Editing a helical minibinder against SutR

Target sequence: MFELKKMRLERNYTLEMLASATGFTKGYLSKIERSPTLPPFATVQRIAEALQFDIADLFSDKKEIFESHNIDIVKHAELEEQTDVYSFFPLLNSYRNKQMAPFLFTVKTGATELTTHDSEEFVFVIEGSVELNYEDATYHLEKGDAFYLDARIAHNFVNRQESTASLLAVHFNYRRF

Starting binder: SNRERMKRQVERDIRRTERALSKLSDEMSKLDVGSEERDRKYKRYIKLLKKLSRLNQMLDFLN

Co-folded model of the target and the binder:
Amino acid sequence: MFELKKMRLERNYTLEMLASATGFTKGYLSKIERSPTLPPFATVQRIAEALQFDIADLFSDKKEIFESHNIDIVKHAELEEQTDVYSFFPLLNSYRNKQMAPFLFTVKTGATELTTHDSEEFVFVIEGSVELNYEDATYHLEKGDAFYLDARIAHNFVNRQESTASLLAVHFNYRRF
Amino acid sequence: SNRERMKRQVERDIRRTERALSKLSDEMSKLDVGSEERDRKYKRYIKLLKKLSRLNQMLDFLN
Repeated sequence: MFELKKMRLERNYTLEMLASATGFTKGYLSKIERSPTLPPFATVQRIAEALQFDIADLFSDKKEIFESHNIDIVKHAELEEQTDVYSFFPLLNSYRNKQMAPFLFTVKTGATELTTHDSEEFVFVIEGSVELNYEDATYHLEKGDAFYLDARIAHNFVNRQESTASLLAVHFNYRRF
Repeated sequence: SNRERMKRQVERDIRRTERALSKLSDEMSKLDVGSEERDRKYKRYIKLLKKLSRLNQMLDFLN
């Protein structure tokens, strides 16, 4: 169910503000808010961008729309297609209003690229083993091991095994304050 | 680089998903609200929206 008025008010947007941000008229947006019909996808996408929502958050299969952002459940079957395609992918359906950003990260045989992120990271080794290179040190980690790091310091992983290693990685944005 | 290759793949998947969503939206606009066919398409539309949200998060992470 598309709940434009609810989502707009969560961002403290008036119809006039949303019209300005999207380029749509107030009348058109008011019609969308009152209508049970689905607007065109391009309209939905532009509204989600203006309100800075994840596009999936504009829709709910449940009548309890007020609590939809308080819980986000993803079944493993929803993710199986992505695990065959990507070496990392988000574990939740939305992220913009969340402090935690959990990812499943897979490491094939070999070294990942050296990287930095503007975040803190908690990591738990679900399966396999990896070497963590962090600045100028190397740490060996295996199934059941966990670590925390300041991701702004350069790091990468090396998997010396034939099988793929799997890591749960939770990123926390560095403070704005 | 592998990061740039991944980014291009995510961008391609985003565009493909967006086209599918646009097509489904157009198809549903021609069907009676509450019809079985429209309800099936709506379920598929929601599934693709969730996929698109995850792809957008991946792109943000890669940027």

The target is SutR, an HTH-type transcriptional regulator from a Clostridiaceae bacterium, and the binder is a 63-residue miniprotein with two helices. The site spans a helical region around the target's Phe41, Ile55 and Phe59 and a strand-rich region around its Tyr86, Phe88 and Phe103. Every structure and outcome here is computed, and none has been checked by experiment.

Each step edits the binder and compares it with the incumbent, the best design so far.

Problem: What does Tyr45Val + Leu55Ser + Phe61Trp do to the starting design?

Solution: Predicted affinity decreases. On the second helix, the binder's Tyr45 lies against target Leu38, Phe41 and Phe59, and the shorter valine holds none of them. Ser55 trades a nonpolar contact with target Tyr86 for a hydrogen bond to Gln82, while Trp61 keeps the phenylalanine's neighbours. The lost tyrosine is a plausible cause, but this step cannot separate the edits.

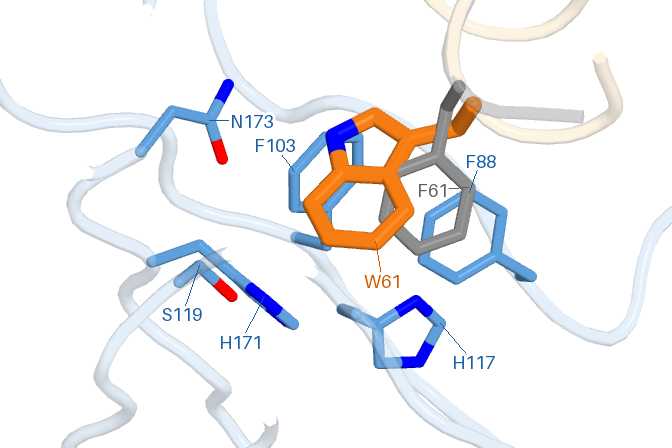
Phe61Trp beside target Phe88, Phe103, His117 and His171, with the old side chain gray, the new one orange and target residues blue. Only one of the repeated predictions is pictured each time, with dashes for its possible hydrogen bonds; the text follows the consensus of the predictions, so the two can differ.

Problem: How does Gln9Glu fare on the first helix?

Solution: Computed binding holds level, so the edit is dropped. The binder's Gln9 rests on target Tyr86, whereas glutamate only grazes it. That contact seems to contribute little.

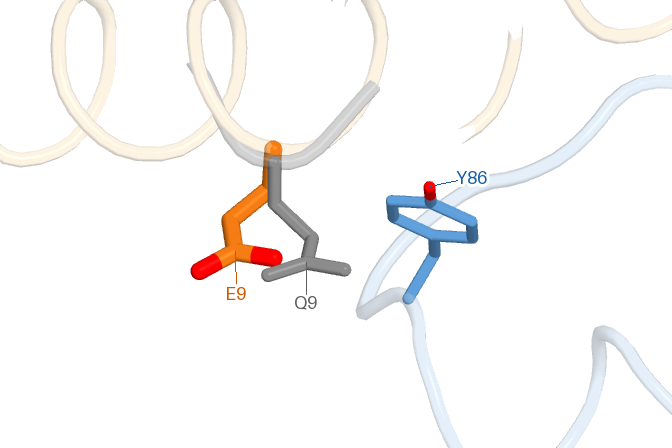
Gln9Glu next to target Tyr86.

Problem: What happens with Leu52Met?

Solution: The prediction is essentially unchanged. The binder's Leu52 touches target Phe41 and Ile55, and methionine keeps only Ile55. A flexible hydrophobic side chain apparently serves about as well as a branched one. Leucine stays.

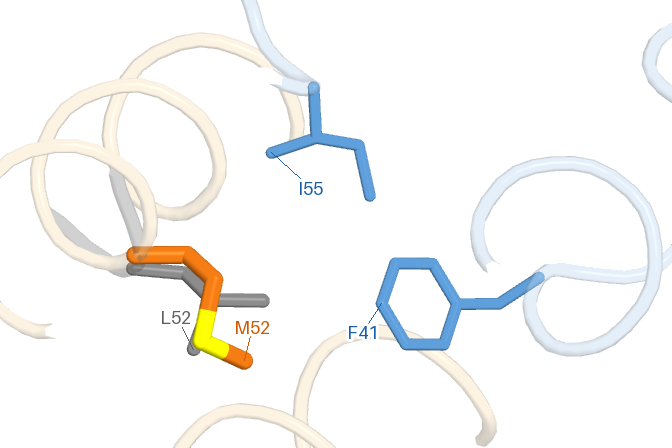
Leu52Met with target Phe41 and Ile55.

Problem: What follows from Arg54Leu?

Solution: The variant is a poorer predicted binder. From the second helix, Arg54 lies along target Leu79 and Pro90 and hydrogen-bonds to Gln82 and Asn93. With leucine, the binder cannot be placed reliably. This mixed surface probably suits arginine's long nonpolar stem and polar tip, and leucine has neither the reach nor the tip.

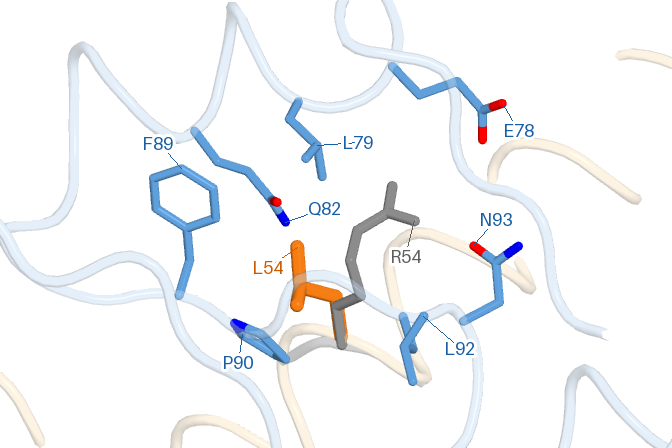
Arg54Leu, overlaid on the incumbent's pose, near target Leu79, Gln82, Pro90 and Asn93.

Problem: Back at position 9, what about Gln9Asn?

Solution: Predicted affinity barely moves. The binder's side-chain contact with target Tyr86 gives way to a backbone hydrogen bond with it, and binder Tyr42 now meets target Phe59. Position 9 seems indifferent among the polar residues tried, and glutamine remains.

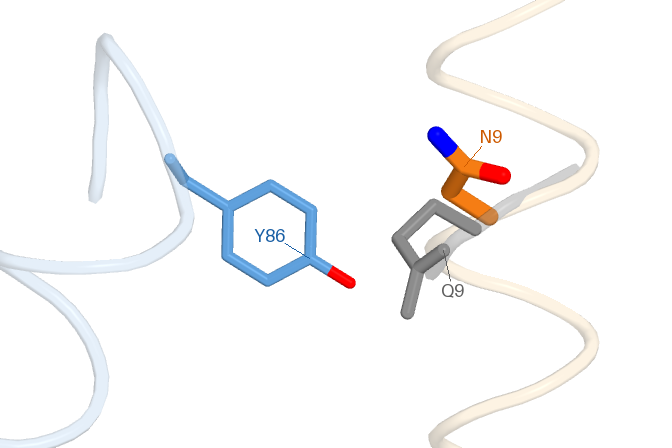
Gln9Asn alongside target Tyr86.

Problem: Near the binder's N-terminus, what does Arg3Lys do?

Solution: It ties with the incumbent by the score and is set aside. Both residues form a backbone hydrogen bond with target Glu113, an interaction that need not depend on the side chain.

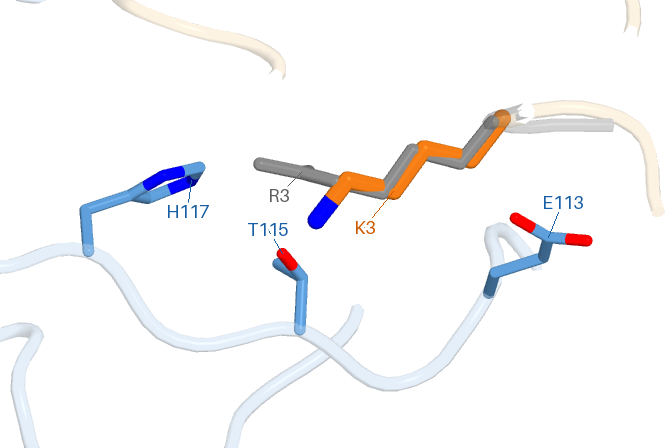
Arg3Lys near target Glu113, Thr115 and His117.

Problem: How does the design respond to Tyr45Gly?

Solution: Computed binding goes down. Glycine removes the ring that covers target Leu38, Phe41 and Phe59, and the modelled pose becomes uncertain. Losing that hydrophobic contact is a likely cause, although glycine can also destabilize a helix.

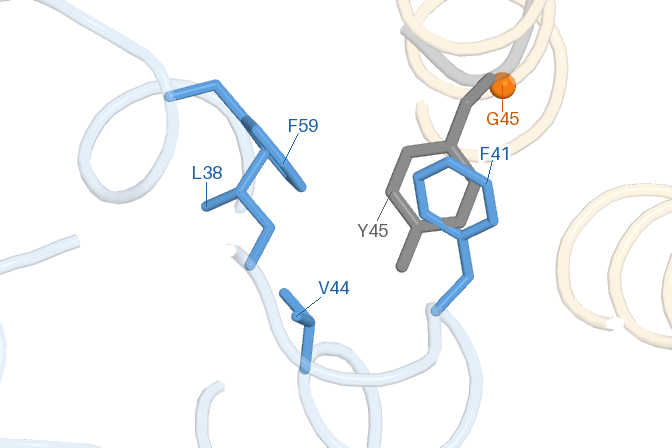
Tyr45Gly facing target Leu38, Phe41, Val44 and Phe59.

Problem: What comes of Arg3Phe?

Solution: The prediction shows no real difference. Phenylalanine keeps the backbone hydrogen bond with target Glu113 and also leans against Glu113 and Thr115. The extra contact earns nothing evident, and neither does the positive charge it replaces. Arg3 stays.

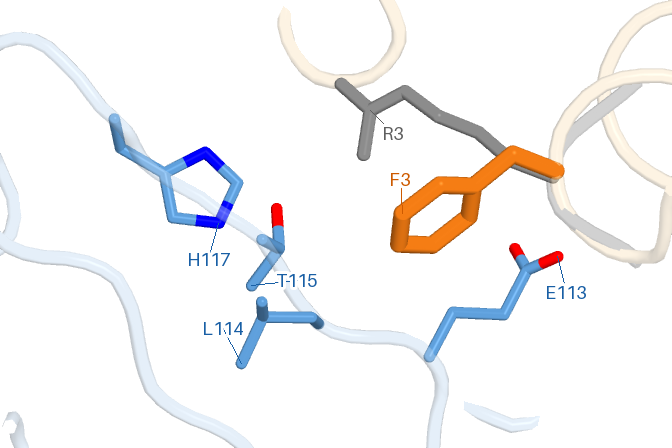
Arg3Phe beside target Glu113, Leu114, Thr115 and His117.

Problem: What is the effect of Leu55Ala?

Solution: Computed binding stays about the same, and leucine is retained. Alanine loses the binder's contact from this position to target Tyr86, while binder Gln9 and Val10 gain backbone hydrogen bonds with that tyrosine. These may compensate, or Leu55 may simply matter little.

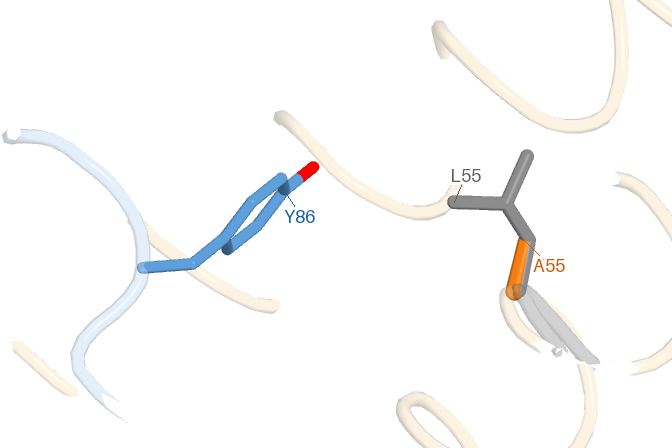
Leu55Ala opposite target Tyr86.

Problem: What does Ile46Arg change?

Solution: Predicted affinity increases, and this variant becomes the incumbent. On the second helix, Ile46 touches target Phe59. Arginine preserves that contact and adds a hydrogen bond to the same residue's backbone. Binder Tyr42 also reaches target Phe59, though some contacts elsewhere fade. The gain plausibly comes from serving both the ring and the backbone of this loop residue.

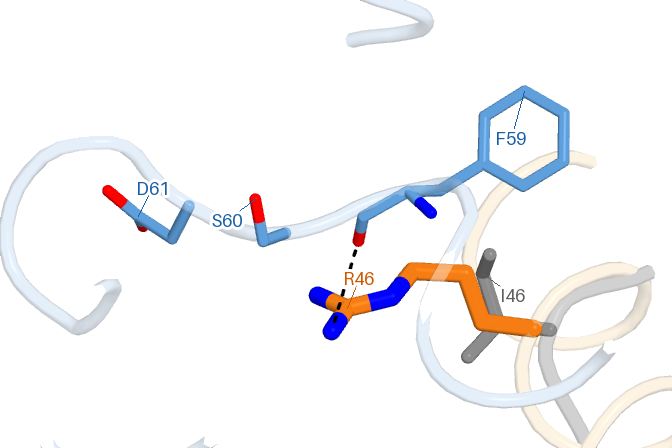
Ile46Arg with target Phe59, Ser60 and Asp61.

Problem: With Arg46 in place, how does Met6Leu + Leu21Arg + Arg54Val fare?

Solution: It comes out far behind in the prediction, with no trustworthy pose. In the incumbent, Met6 touches target Tyr86 and Phe88, Leu21 touches target Phe41, and Arg54 hydrogen-bonds to target Asn93 and the Glu78 backbone. Valine cannot make those side-chain bonds, echoing Arg54Leu, and Arg21 brings charge to a hydrophobic patch. Either could hurt, but no edit is isolated.

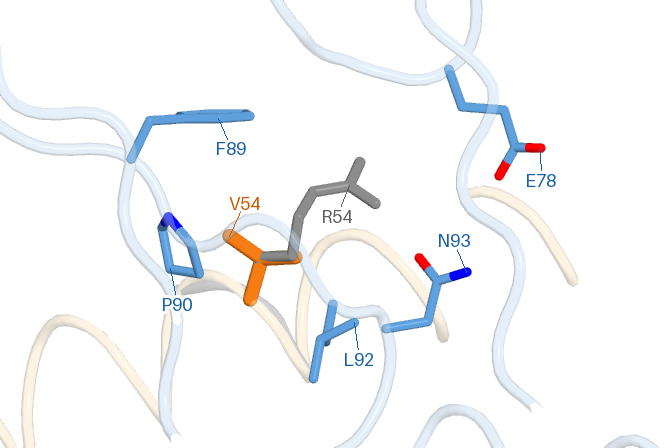
Arg54Val, overlaid on the incumbent's pose, near target Glu78, Phe89, Pro90 and Asn93.

Problem: What does Tyr45Val do by itself?

Solution: The variant is inferior by the score. Valine again loses hold of target Leu38, Phe41 and Phe59. Binder Met28 also leaves target Leu38, and Arg46 no longer lies against target Phe59. Taken with the glycine result, this suggests that position 45 needs bulk to span the patch.

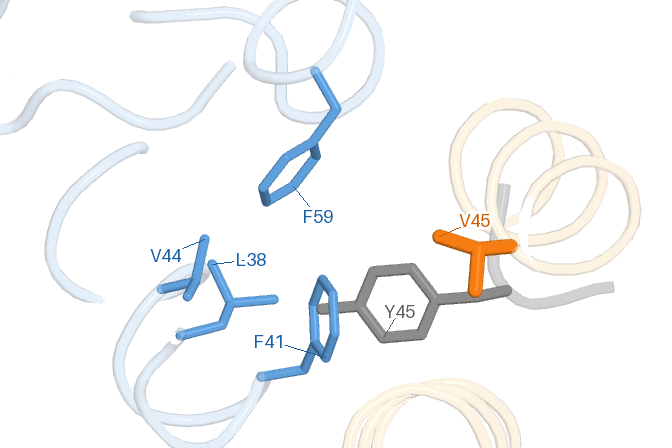
Tyr45Val across from target Leu38, Phe41, Val44 and Phe59.

Problem: What happens with Lys50Gln?

Solution: Predicted affinity is much as before. In the incumbent, Lys50 forms a salt bridge with target Glu78 and touches Asn93, while glutamine only brushes target Ala56 and Asn93. The bridge looks dispensable, perhaps because water competes for exposed charges. The edit is not kept.

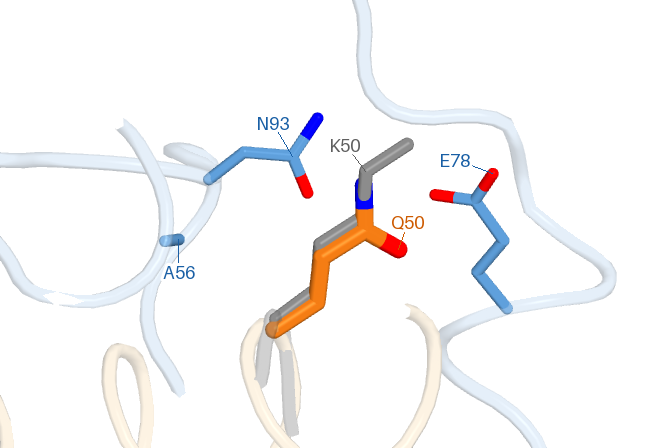
Lys50Gln among target Ala56, Glu78 and Asn93.

Problem: What results from Met6Gln + Arg38Tyr + Tyr42Phe?

Solution: Computed binding goes up sharply, and all three edits are carried forward. On the first helix, Gln6 exchanges methionine's contacts with target Tyr86 and Phe88 for a hydrogen bond to Ser87. Tyr38, like the arginine before it, hardly reaches target Leu38. Phe42 stays against target Phe59 but, lacking a hydroxyl, loses the hydrogen bond to the target's Met1 backbone.

Elsewhere, binder Val10 gains a backbone hydrogen bond with target Tyr86, Arg46 gains a salt bridge with target Asp61, and Lys50 loses its bridge. Better polar pairing may explain the gain, but no single edit can take the credit.

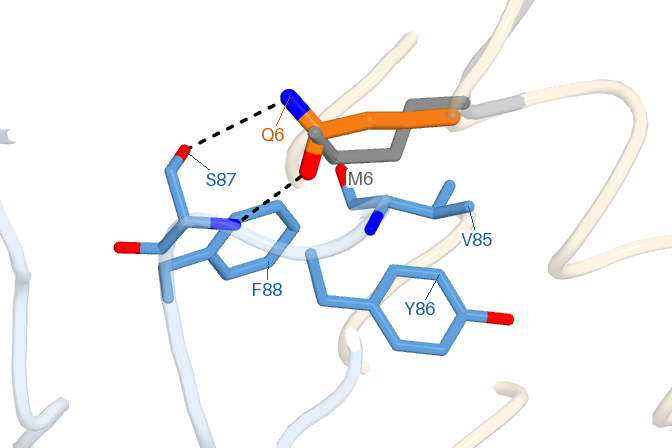
Met6Gln beside target Val85, Tyr86, Ser87 and Phe88.

Problem: How does Lys51Arg + Ser53Asn + Asn56Tyr compare?

Solution: It draws level in the prediction and is not adopted. Binder positions 51 and 56 previously have no lasting partners. Now Arg51 pairs with target Glu81, and Tyr56 hydrogen-bonds to target Gln45 and touches Ile55. Asn53 keeps serine's bonds to target Asp54 and Asn93 and spreads onto Ile55, Ala56 and Tyr95. Binder Arg46 loses its salt bridge as Lys50 regains one. The contacts do not explain why this fuller interface brings no gain.

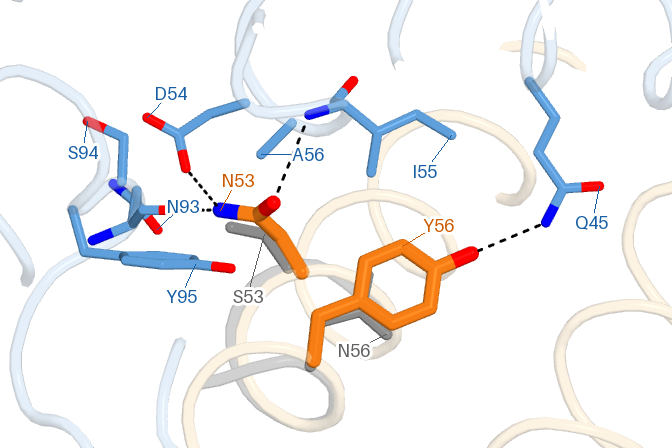
Ser53Asn and Asn56Tyr near target Gln45, Asp54, Ile55, Asn93 and Tyr95.

Problem: What does Arg46Tyr + Leu49Trp + Gln57Tyr do?

Solution: It makes a much poorer predicted binder. Tyr46 abandons target Phe59 and the Asp61 salt bridge for Ile65 and Phe66. Trp49 keeps leucine's contacts with target Phe41, Ile55 and Phe59 and adds Val44. Tyr57 retains target Tyr95 but swaps Phe103 for Phe88 and Pro90. Binder Glu18 and Arg3 also lose hydrogen bonds to target Gln45 and Thr115. The larger rings may shift the binder's seating, though their separate effects are unknown.

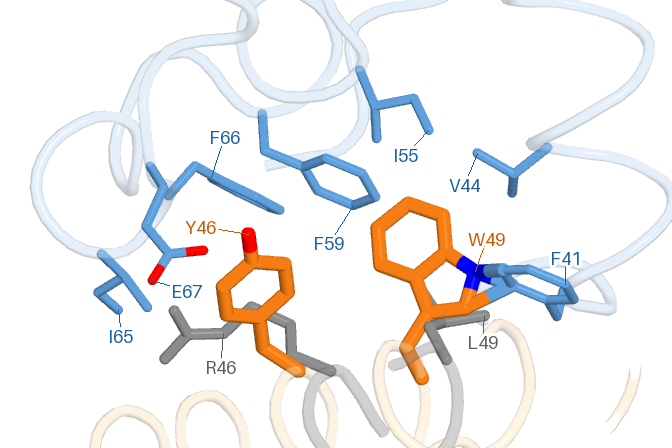
Leu49Trp and Arg46Tyr with target Phe41, Val44, Ile55, Phe59, Ile65 and Phe66.

The best design overall carries Met6Gln + Arg38Tyr + Tyr42Phe + Ile46Arg. It is a far better predicted binder than the start, with a confidently modelled interface.

Final binder: SNRERQKRQVERDIRRTERALSKLSDEMSKLDVGSEEYDRKFKRYRKLLKKLSRLNQMLDFLN

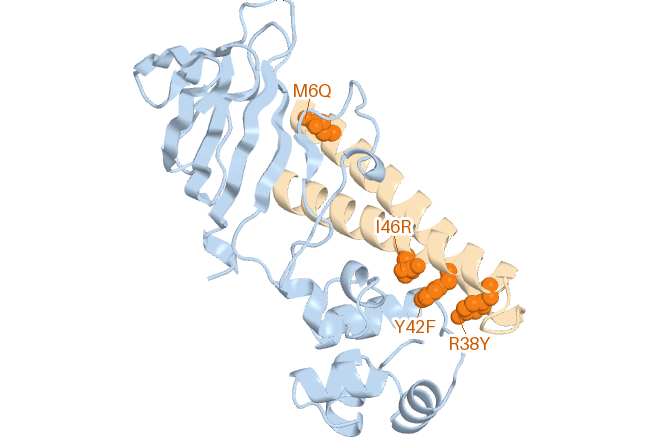
The final complex, with the target pale blue, the binder pale orange and side chains that differ from the start as orange spheres.

The predictions favor hydrophobic cover over both regions of the site. Binder Tyr45 spans target Leu38, Phe41 and Phe59, supported by Leu21, Phe42, Leu49 and Leu52. Binder Met58, Phe61 and Leu62 gather around target Phe88, although their individual importance is untested.

They also favor arginine at binder positions 46 and 54, where its stem can lie against target Phe59 or Pro90 while its tip finds polar partners. Gln6, Tyr38 and Phe42 are supported only as a set. Binder positions 3, 9, 50, 52 and 55 tolerate the single edits tried. The changes to avoid are a small side chain at 45, a shorter nonpolar one at 54, and aromatic residues at 46, 49 and 57 together.